# A nanobody interface on a Bacteroidota general stress protein

The surface that the binder covers comprises a short helix, the loop that follows it and some neighbouring strands. It belongs to a general stress protein from Bacteroidota with an FMN-binding split barrel domain, and the binder is a 115-residue nanobody. All structures and effects on binding described here come from computational prediction, not laboratory measurement.

Target sequence: MSIENLTHTKAIEKLKELSESARICMFCTNLTELPMNSRPMSLQECDNQGNLWFISSAESNKNFEIKEENKVQLFFMNNSNSEYLSIYGKAFIYKDKNTIEEQWSSLANAWFEEGKDDPKVTVIRVTPEETYYWDTKAGKFITMMSFVGAALTGSTTDNSDGVEGNLNIR

Starting nanobody: QVQLQESGGGLVQPGGSLRLSCAASGSTLSDFPNGWYRQPPGKQREWVATIHKSGKTNYADSVKGRFAISRDNAKNTVYLQMNDLKPEDTAVYYCNAATPAFVSWGQGTQVTVSS

This is the structural model for those sequences.
């Protein structure tokens, strides 16, 4: 199976497809320490610029850890479809009303007793820098590497009926 | 895994009342927040009410004062008492149990408010 590097637009489409299909990731912070800290988190959306959005409590340890070091690692796994996505990127925390309203999900009412107006509500944006994926439905493997301000292509040897690729996102 | 079974839906006239039940097995409902959601015909699923682990309750503005969510821990069941029903309350009603990693849903129960 050949390895294919995606154009920027197709890379964002693939990133959105895989992340939203899986919905839940292991969200890892404090990457320079062992063991790193991780917890499951629900993706709100992957937007048209390839950013991944999450709702989080201002009082959570992950918010504090992101303020100290904003490098994060996300793992999405959809075992039913044999789809896997690894994202290294940077996280940014928002507390403004407009961003919260845009990203709010009614499911978040379970975690915030005052709803979207709860003062503990924050939104996390993750901007991908390097991603890898496996997608057996398309019959290809592609490895992604992405660096700020540069388009990068790379190859990985096929070793199954899966698809992995480079997602070239700035 | 939590398995959830809704019941109590049906046809009711405007101004009437219904009580929905959501019985759980495989886990204790009081360990998690529980909610009721509804999907009106042709519309997206929308939030109705939540009962938190603490027992505190919250409601969508459209149902405040008419609906009451409660939980019976001995029966491992969450309820939605719906009073003063209106045609716009017509929907499939779903209960859920939420964890940080996933949300378990029931199969839904139809509520139809029509004269």
């Amino acid at each position: 199976m050949s390895i294919e590097n995606l154009t920027h637009t197709k890379a964002i489409e693939k990133l959105k497809e895989l992340s939203e299909s899986a919905r839940i990731c292991m969200f890892c912070t404090n990457l320079t320490e062992l063991p790193m800290n991780s917890r499951p988190m629900s993706l709100q959306e992957c937007d048209n610029q390839g950013n991944l959005w999450f709702i989080s409590s201002a009082e959570s340890n992950k918010n504090f850890e992101i303020k100290e070091e904003n490098k994060v690692q996300l793992f999405f796994m959809n075992n039913s479809n044999s789809e896997y996505l690894s994202i290294y990127g940077k996280a940014f925390i928002y507390k403004d009303k407009n961003t919260i309203e845009e990203q709010w999900s009614s499911l978040a009412n379970a975690w915030f007793e005052e709803g979207k107006d709860d003062p503990k509500v924050t939104v996390i944006r993750v901007t991908p820098e390097e991603t890898y994926y496996w997608d057996t439905k398309a019959g290809k493997f592609i490895t992604m590497m992405s660096f700020v301000g540069a388009a990068l292509t790379g190859s990985t040897t096929d070793n199954s009926d899966g698809v992995e690729g480079n997602l070239n996102i700035r | 895994q939590v398995q959830l079974q809704e019941s109590g839906g049906g046809l009711v006239q405007p101004g009437g009342s219904l009580r929905l039940s959501c019985a759980a097995s495989g886990s204790t409902l009081s360990d998690f927040p529980n909610g009721w959601y509804r999907q009106p015909p042709g519309k997206q699923r929308e939030w109705v009410a939540t009962i938190h682990k603490s027992g505190k309750t919250n409601y969508a503005d459209s149902v405040k004062g008419r609906f009451a969510i409660s939980r019976d821990n001995a029966k491992n069941t969450v309820y939605l008492q719906m009073n003063d029903l209106k045609p716009e309350d017509t929907a499939v009603y779903y209960c859920n149990a939420a964890t940080p990693a996933f949300v378990s849903w029931g199969q839904g129960t139809q509520v139809t408010v029509s004269s």

Numbering is sequential along each chain and follows no antibody scheme. Each round mutates the incumbent, the best nanobody so far, and is judged against it. The starting design has no reliably predicted placement on the target.

## The binder's CDR loops

In round 1, there is reason to expect that A98V and V103L, both in CDR3, make binding weaker. Each enlarges a hydrophobic side chain, but the variant is placed no more reliably than its parent, so contacts cannot explain the decline.

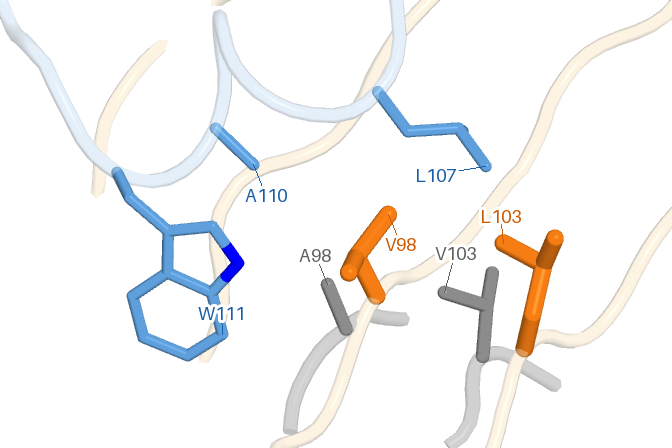
A98V and V103L near target Leu107, Ala110 and Trp111, with old side chains in gray, new ones in orange and target residues in blue. Only one of the repeated predictions is pictured each time, with dashes for its possible hydrogen bonds; the text counts only contacts that most of the models share.

When S54Y in CDR2 and A98M in CDR3 are introduced in round 2, the predicted complex is weaker. An aromatic ring and a long, flexible chain replace small residues, without yielding a dependable binding mode to interpret.

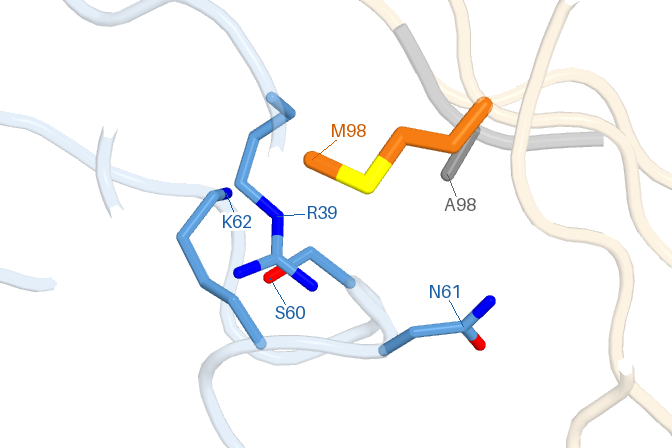
A98M near target Arg39, Ser60, Asn61 and Lys62, with the old binder laid onto the new pose.

After N96Y and A101N in round 3, the binder is expected to hold the target more loosely than the incumbent does. CDR3 gains a ring and a polar tip, but its placement remains uncertain. The starting design stays.

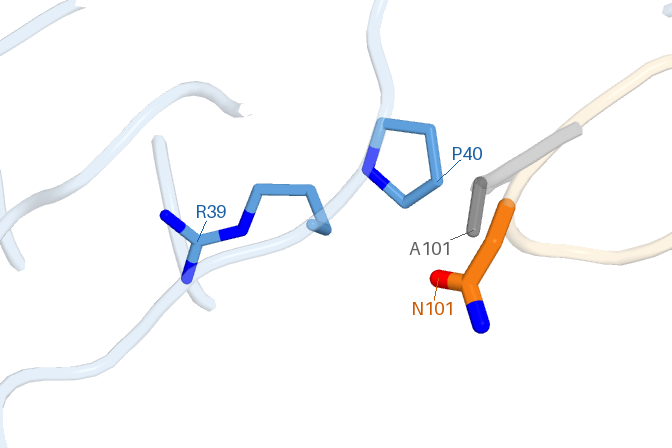
A101N near target Arg39 and Pro40, with the old binder laid onto the new pose.

## The target's helix and adjoining loop

As a result of N58L and A98V in round 4, predicted affinity increases greatly. The nanobody now adopts a well-defined position. Its Leu58, in CDR2, lies against target Asn109, Glu113 and Glu114, while its Val98 meets Ala110 and Trp111 on the target helix. Leucine plausibly suits the former patch because even polar side chains offer carbon stems to pack against. A98V also featured in round 1, so it is no guarantee of a gain, but neither mutation is tested alone. Both are carried forward.

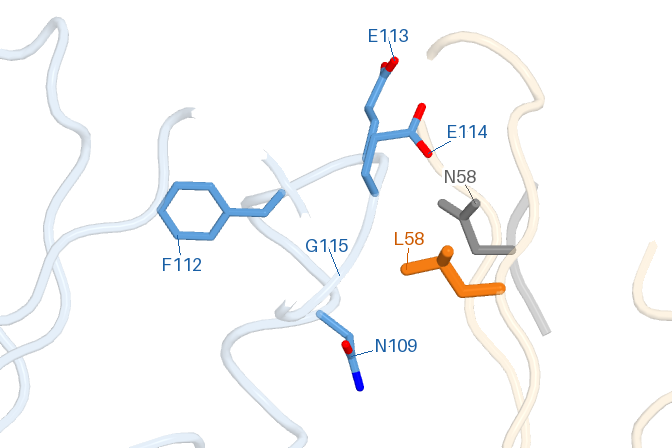
N58L beside target Asn109, Phe112, Glu113, Glu114 and Gly115.

In round 5, there is reason to expect that P33L and V98F make binding much weaker. The binder's Pro33, in CDR1, rests on target Ala110, a contact that leucine does not sustain. Its Phe98 keeps the partners of valine and reaches target Leu107, and binder Tyr37 and His52 gain packing on target Leu107 and Trp111, respectively. These additions do not compensate, perhaps because the bulkier residues disturb a close fit against the helix.

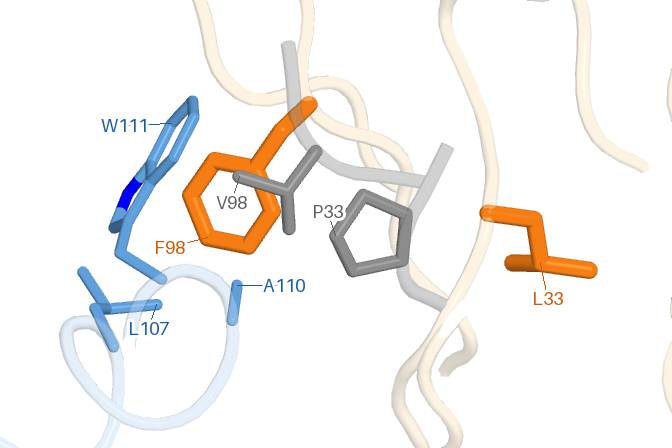
V98F and P33L beside target Leu107, Ala110 and Trp111.

When H52W and P100A are introduced in round 6, the modelled complex is far weaker. In the incumbent, His52 of CDR2 hydrogen-bonds to the target backbone at Asn109 and Ala110 and packs against Ala110 and Glu113, while Pro100 of CDR3 leans on target Trp111. The variant has no reliable placement. Tryptophan may be too large to reproduce the histidine's bonding geometry, and alanine offers less surface than proline.

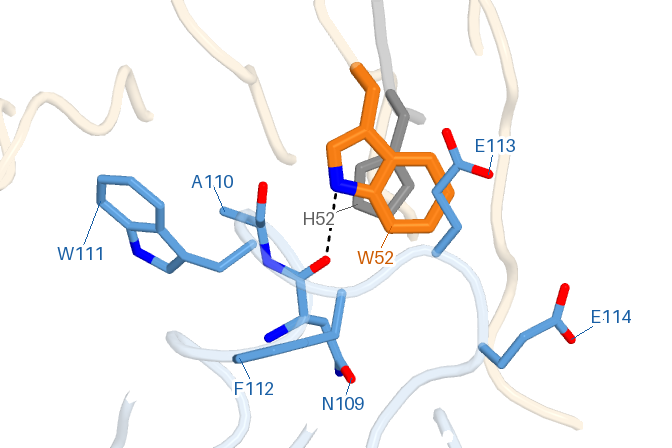
H52W beside the target segment from Asn109 to Glu114.

After F32L and T99Y in round 7, the binder is predicted to hold the target more tightly than the incumbent does. Binder position 32, in CDR1, makes no persistent contact in either form, and position 99 only grazes target Trp111 before and after. The gains lie elsewhere: binder Pro33 packs on Trp111, and framework Tyr37 both packs against and hydrogen-bonds to target Ser106. This suggests an indirect adjustment in how the nanobody sits. Both mutations are retained.

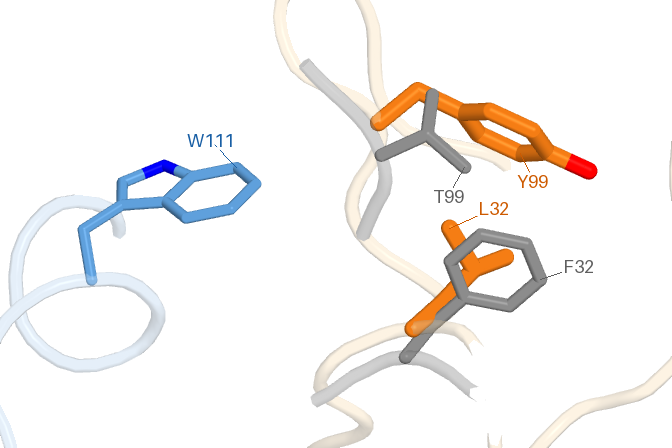
T99Y and F32L, shown with target Trp111.

## The CDR2 face

As a result of T50S and L58F in round 8, computed affinity decreases sharply. The binder's Thr50 only brushes target Asn109 and Ala110, whereas its Leu58 is seated against Asn109, Glu113 and Glu114. With a methyl group removed from one and a rigid ring replacing the other, the defined binding mode disappears. The ring may fit poorly, although the two effects cannot be separated.

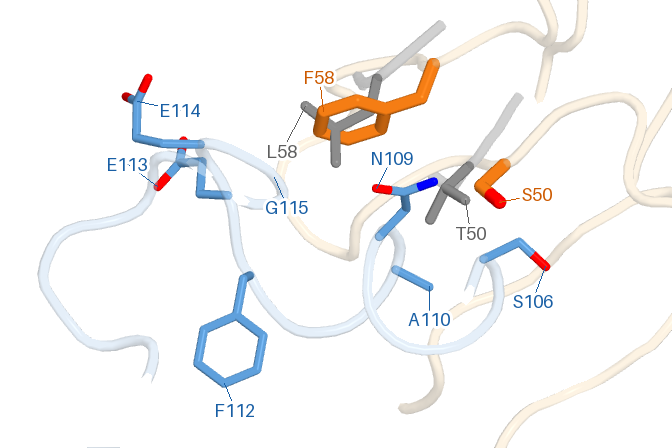
L58F and T50S beside target Ser106, Asn109, Ala110 and the loop from Phe112 to Gly115.

In round 9, there is reason to expect that H52F and V103G make binding much weaker. Phenylalanine keeps a ring at binder position 52 but lacks the nitrogens with which histidine can bond to the backbone of target Asn109. Glycine removes the CDR3 side chain that packs on target Leu107. Either loss could explain why the variant cannot be placed reliably.

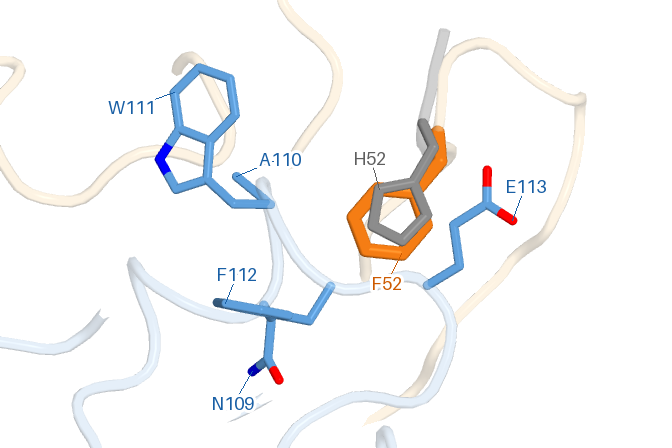
H52F beside target Asn109 to Glu113, with the variant laid onto the earlier design's pose.

When K56R and N96D are introduced in round 10, the predicted complex is weaker. The binder's Arg56 packs on target Glu113 as lysine does, and its Asp96 skims target Leu107 as asparagine does. Binder Tyr37, however, loses its packing on target Ser106. A negative charge beside a leucine may be costly, but the nearly unchanged contacts leave the cause open.

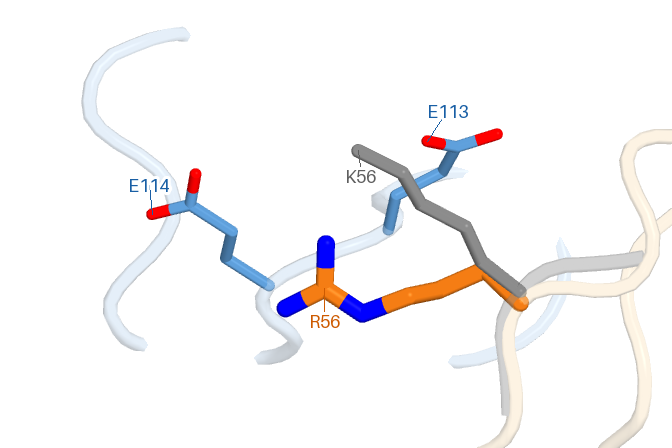
K56R beside target Glu113 and Glu114.

After H52K and L58M in round 11, the binder is expected to hold the target far more loosely than the incumbent does. Its Lys52 bonds to the target backbone at Phe112 and Glu113 instead of Asn109, and gives up the packing on Ala110. Its Met58 keeps Asn109 but loses both target glutamates, and its Ser54 no longer hydrogen-bonds to Glu113. Flexible chains apparently cannot reproduce the fit of histidine and leucine, even when new hydrogen bonds form.

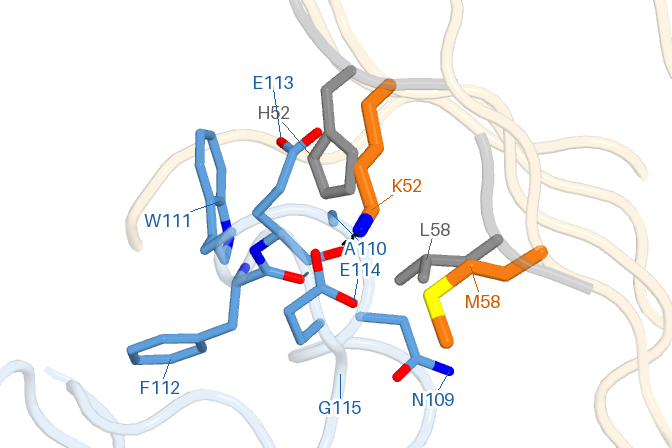
H52K and L58M beside the target segment from Asn109 to Gly115.

## The CDR3 tip and the target's strands and loop

As a result of L29V and P100Q in round 12, predicted affinity increases. Binder position 29, in CDR1, has no steady contact either way. At position 100, proline's packing on target Trp111 gives way to a hydrogen bond from the binder's backbone. Binder Pro33 loses Trp111, but CDR3 gains ground on the target's strands, with Ala101 against Met41 and Phe102 against Ile24 and Pro40. Replacing proline frees a backbone NH and relaxes the chain, which may let the loop settle there. Both mutations are carried forward.

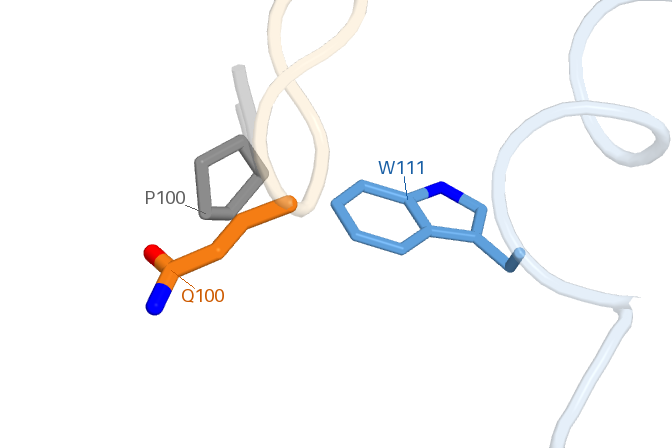
P100Q beside target Trp111.

In round 13, there is reason to expect that S54R and L58P make binding much weaker. The binder's Arg54 turns the serine's hydrogen bond with target Glu113 into a salt bridge. Its Pro58, however, only grazes Glu113 and loses the leucine's packing on Asn109 and Glu114. An exposed charge pair probably cannot repay that loss, and proline may also distort the binder's backbone.

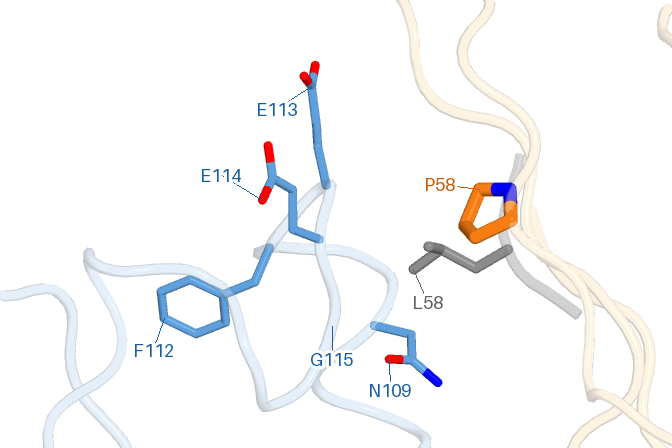
L58P beside target Asn109 and the loop from Phe112 to Gly115.

When Q100M and A101P are introduced in round 14, the modelled complex is about as tight as before. The binder's Met100 trades the backbone hydrogen bond to target Trp111 for packing, and its Pro101 covers target Ile24, Pro40, Met41 and Ser42 just as alanine does. The tip seems to tolerate this exchange, but the incumbent stays.

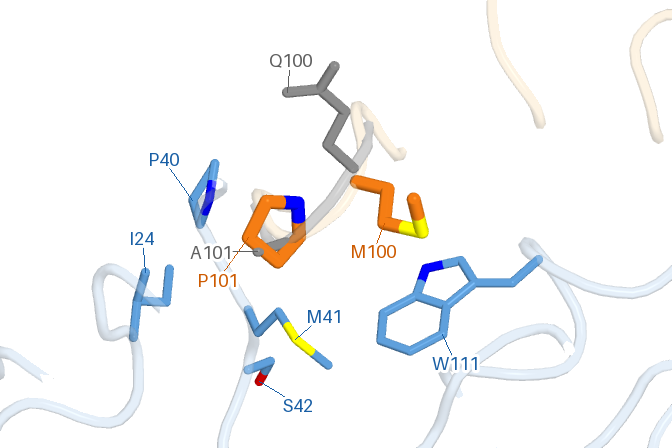
A101P and Q100M beside target Ile24, Pro40, Met41, Ser42 and Trp111.

After T50G and H52K in round 15, the binder is predicted to hold the target far more loosely than the incumbent does. In the incumbent, Thr50 packs on target Asn109, while His52 bonds to that residue's backbone and lies along Ala110 to Glu113. The variant has no dependable placement, plausibly because both supports at Asn109 are removed together.

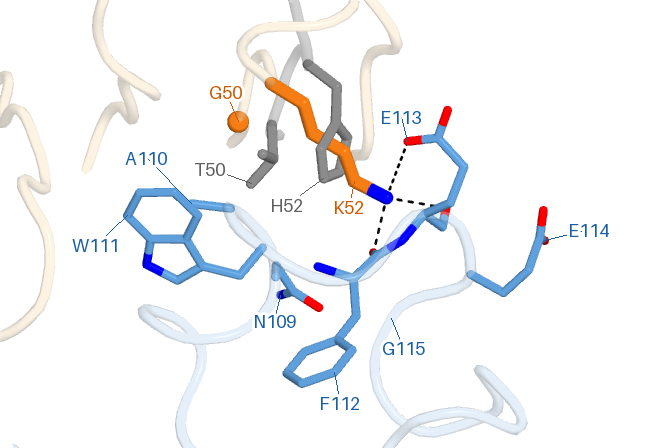
H52K and T50G beside the target segment from Asn109 to Gly115.

As a result of Y99T and A101I in round 16, computed affinity decreases. The binder's restored Thr99 brushes target Trp111, which Tyr99 no longer steadily touches, and its Ile101 keeps the alanine's strand contacts except Ser42. Binder Gln100 loses its bond to Trp111, Phe102 loses target Pro40, and framework Trp105 loses target Leu107. The branched isoleucine may displace the loop, though undoing part of round 7 could also be responsible.

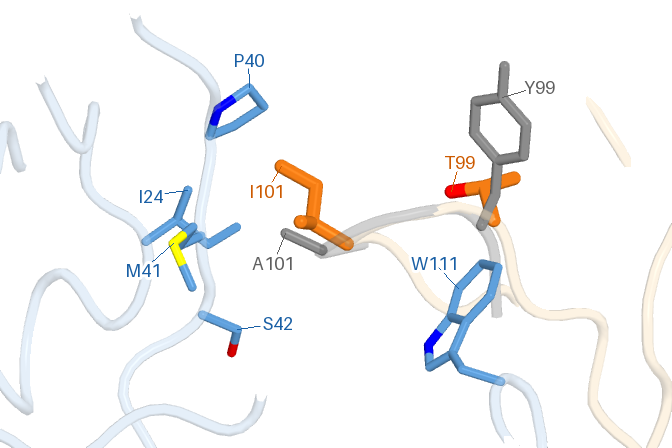
A101I and Y99T beside target Ile24, Pro40, Met41, Ser42 and Trp111.

In round 17, there is reason to expect that H52F and F102D make binding much weaker. The first again removes the binder's means of hydrogen-bonding from position 52 to the backbone of target Asn109. The second substitutes a charge for the ring that covers hydrophobic target Ile24 and Pro40. No reliable binding mode remains.

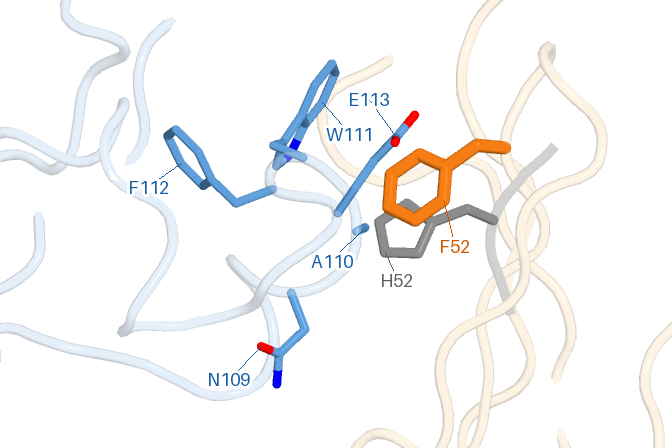
H52F beside the target segment from Asn109 to Glu113.

## The assembled interface

The best design is that of round 12, carrying L29V, F32L, N58L, A98V, T99Y and P100Q. Its interface is confidently modelled, and its predicted binding is far stronger than that of the starting nanobody.

Best design: QVQLQESGGGLVQPGGSLRLSCAASGSTVSDLPNGWYRQPPGKQREWVATIHKSGKTLYADSVKGRFAISRDNAKNTVYLQMNDLKPEDTAVYYCNAVYQAFVSWGQGTQVTVSS

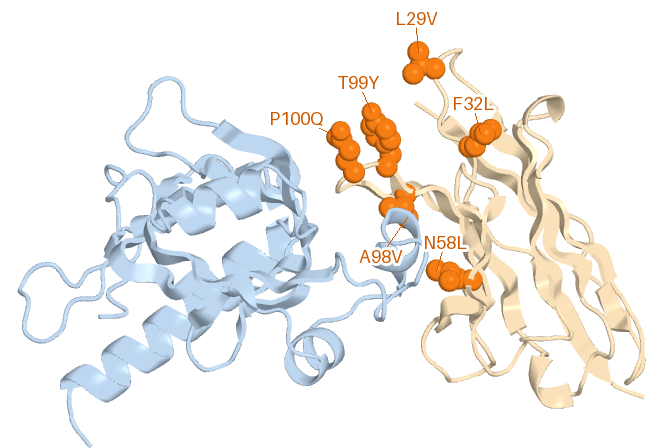
The whole final complex, with the target in pale blue, the binder in pale orange and side chains that differ from the start as orange spheres.

Against the target's Asn109 to Glu114 segment, the predictions favor a compact, hydrogen-bonding histidine at binder position 52 and a branched, aliphatic leucine at 58. Every variant replacing either fares far worse, though always alongside another mutation. Binder Thr50 supports them at target Asn109, Ser54 hydrogen-bonds to Glu113, and Lys56 forms a salt bridge with Glu114.

On the target helix, the predictions favor a modest hydrophobe, valine, at binder position 98 against Ala110 and Trp111, with framework Tyr37, Trp47 and Trp105 covering Ser106 and Leu107. On the strands, they favor a compact residue at binder position 101, alanine or proline, and an aromatic ring at 102. Position 100 accommodates glutamine or methionine beside target Trp111.

The changes to avoid, on this evidence, are bulky rings or flexible chains at binder positions 52 and 58, proline at 58, extra bulk at 98 and 101, charge at 102, and trimming of Thr50 or Val103. Overall, the predictions favor close fit over added size or charge.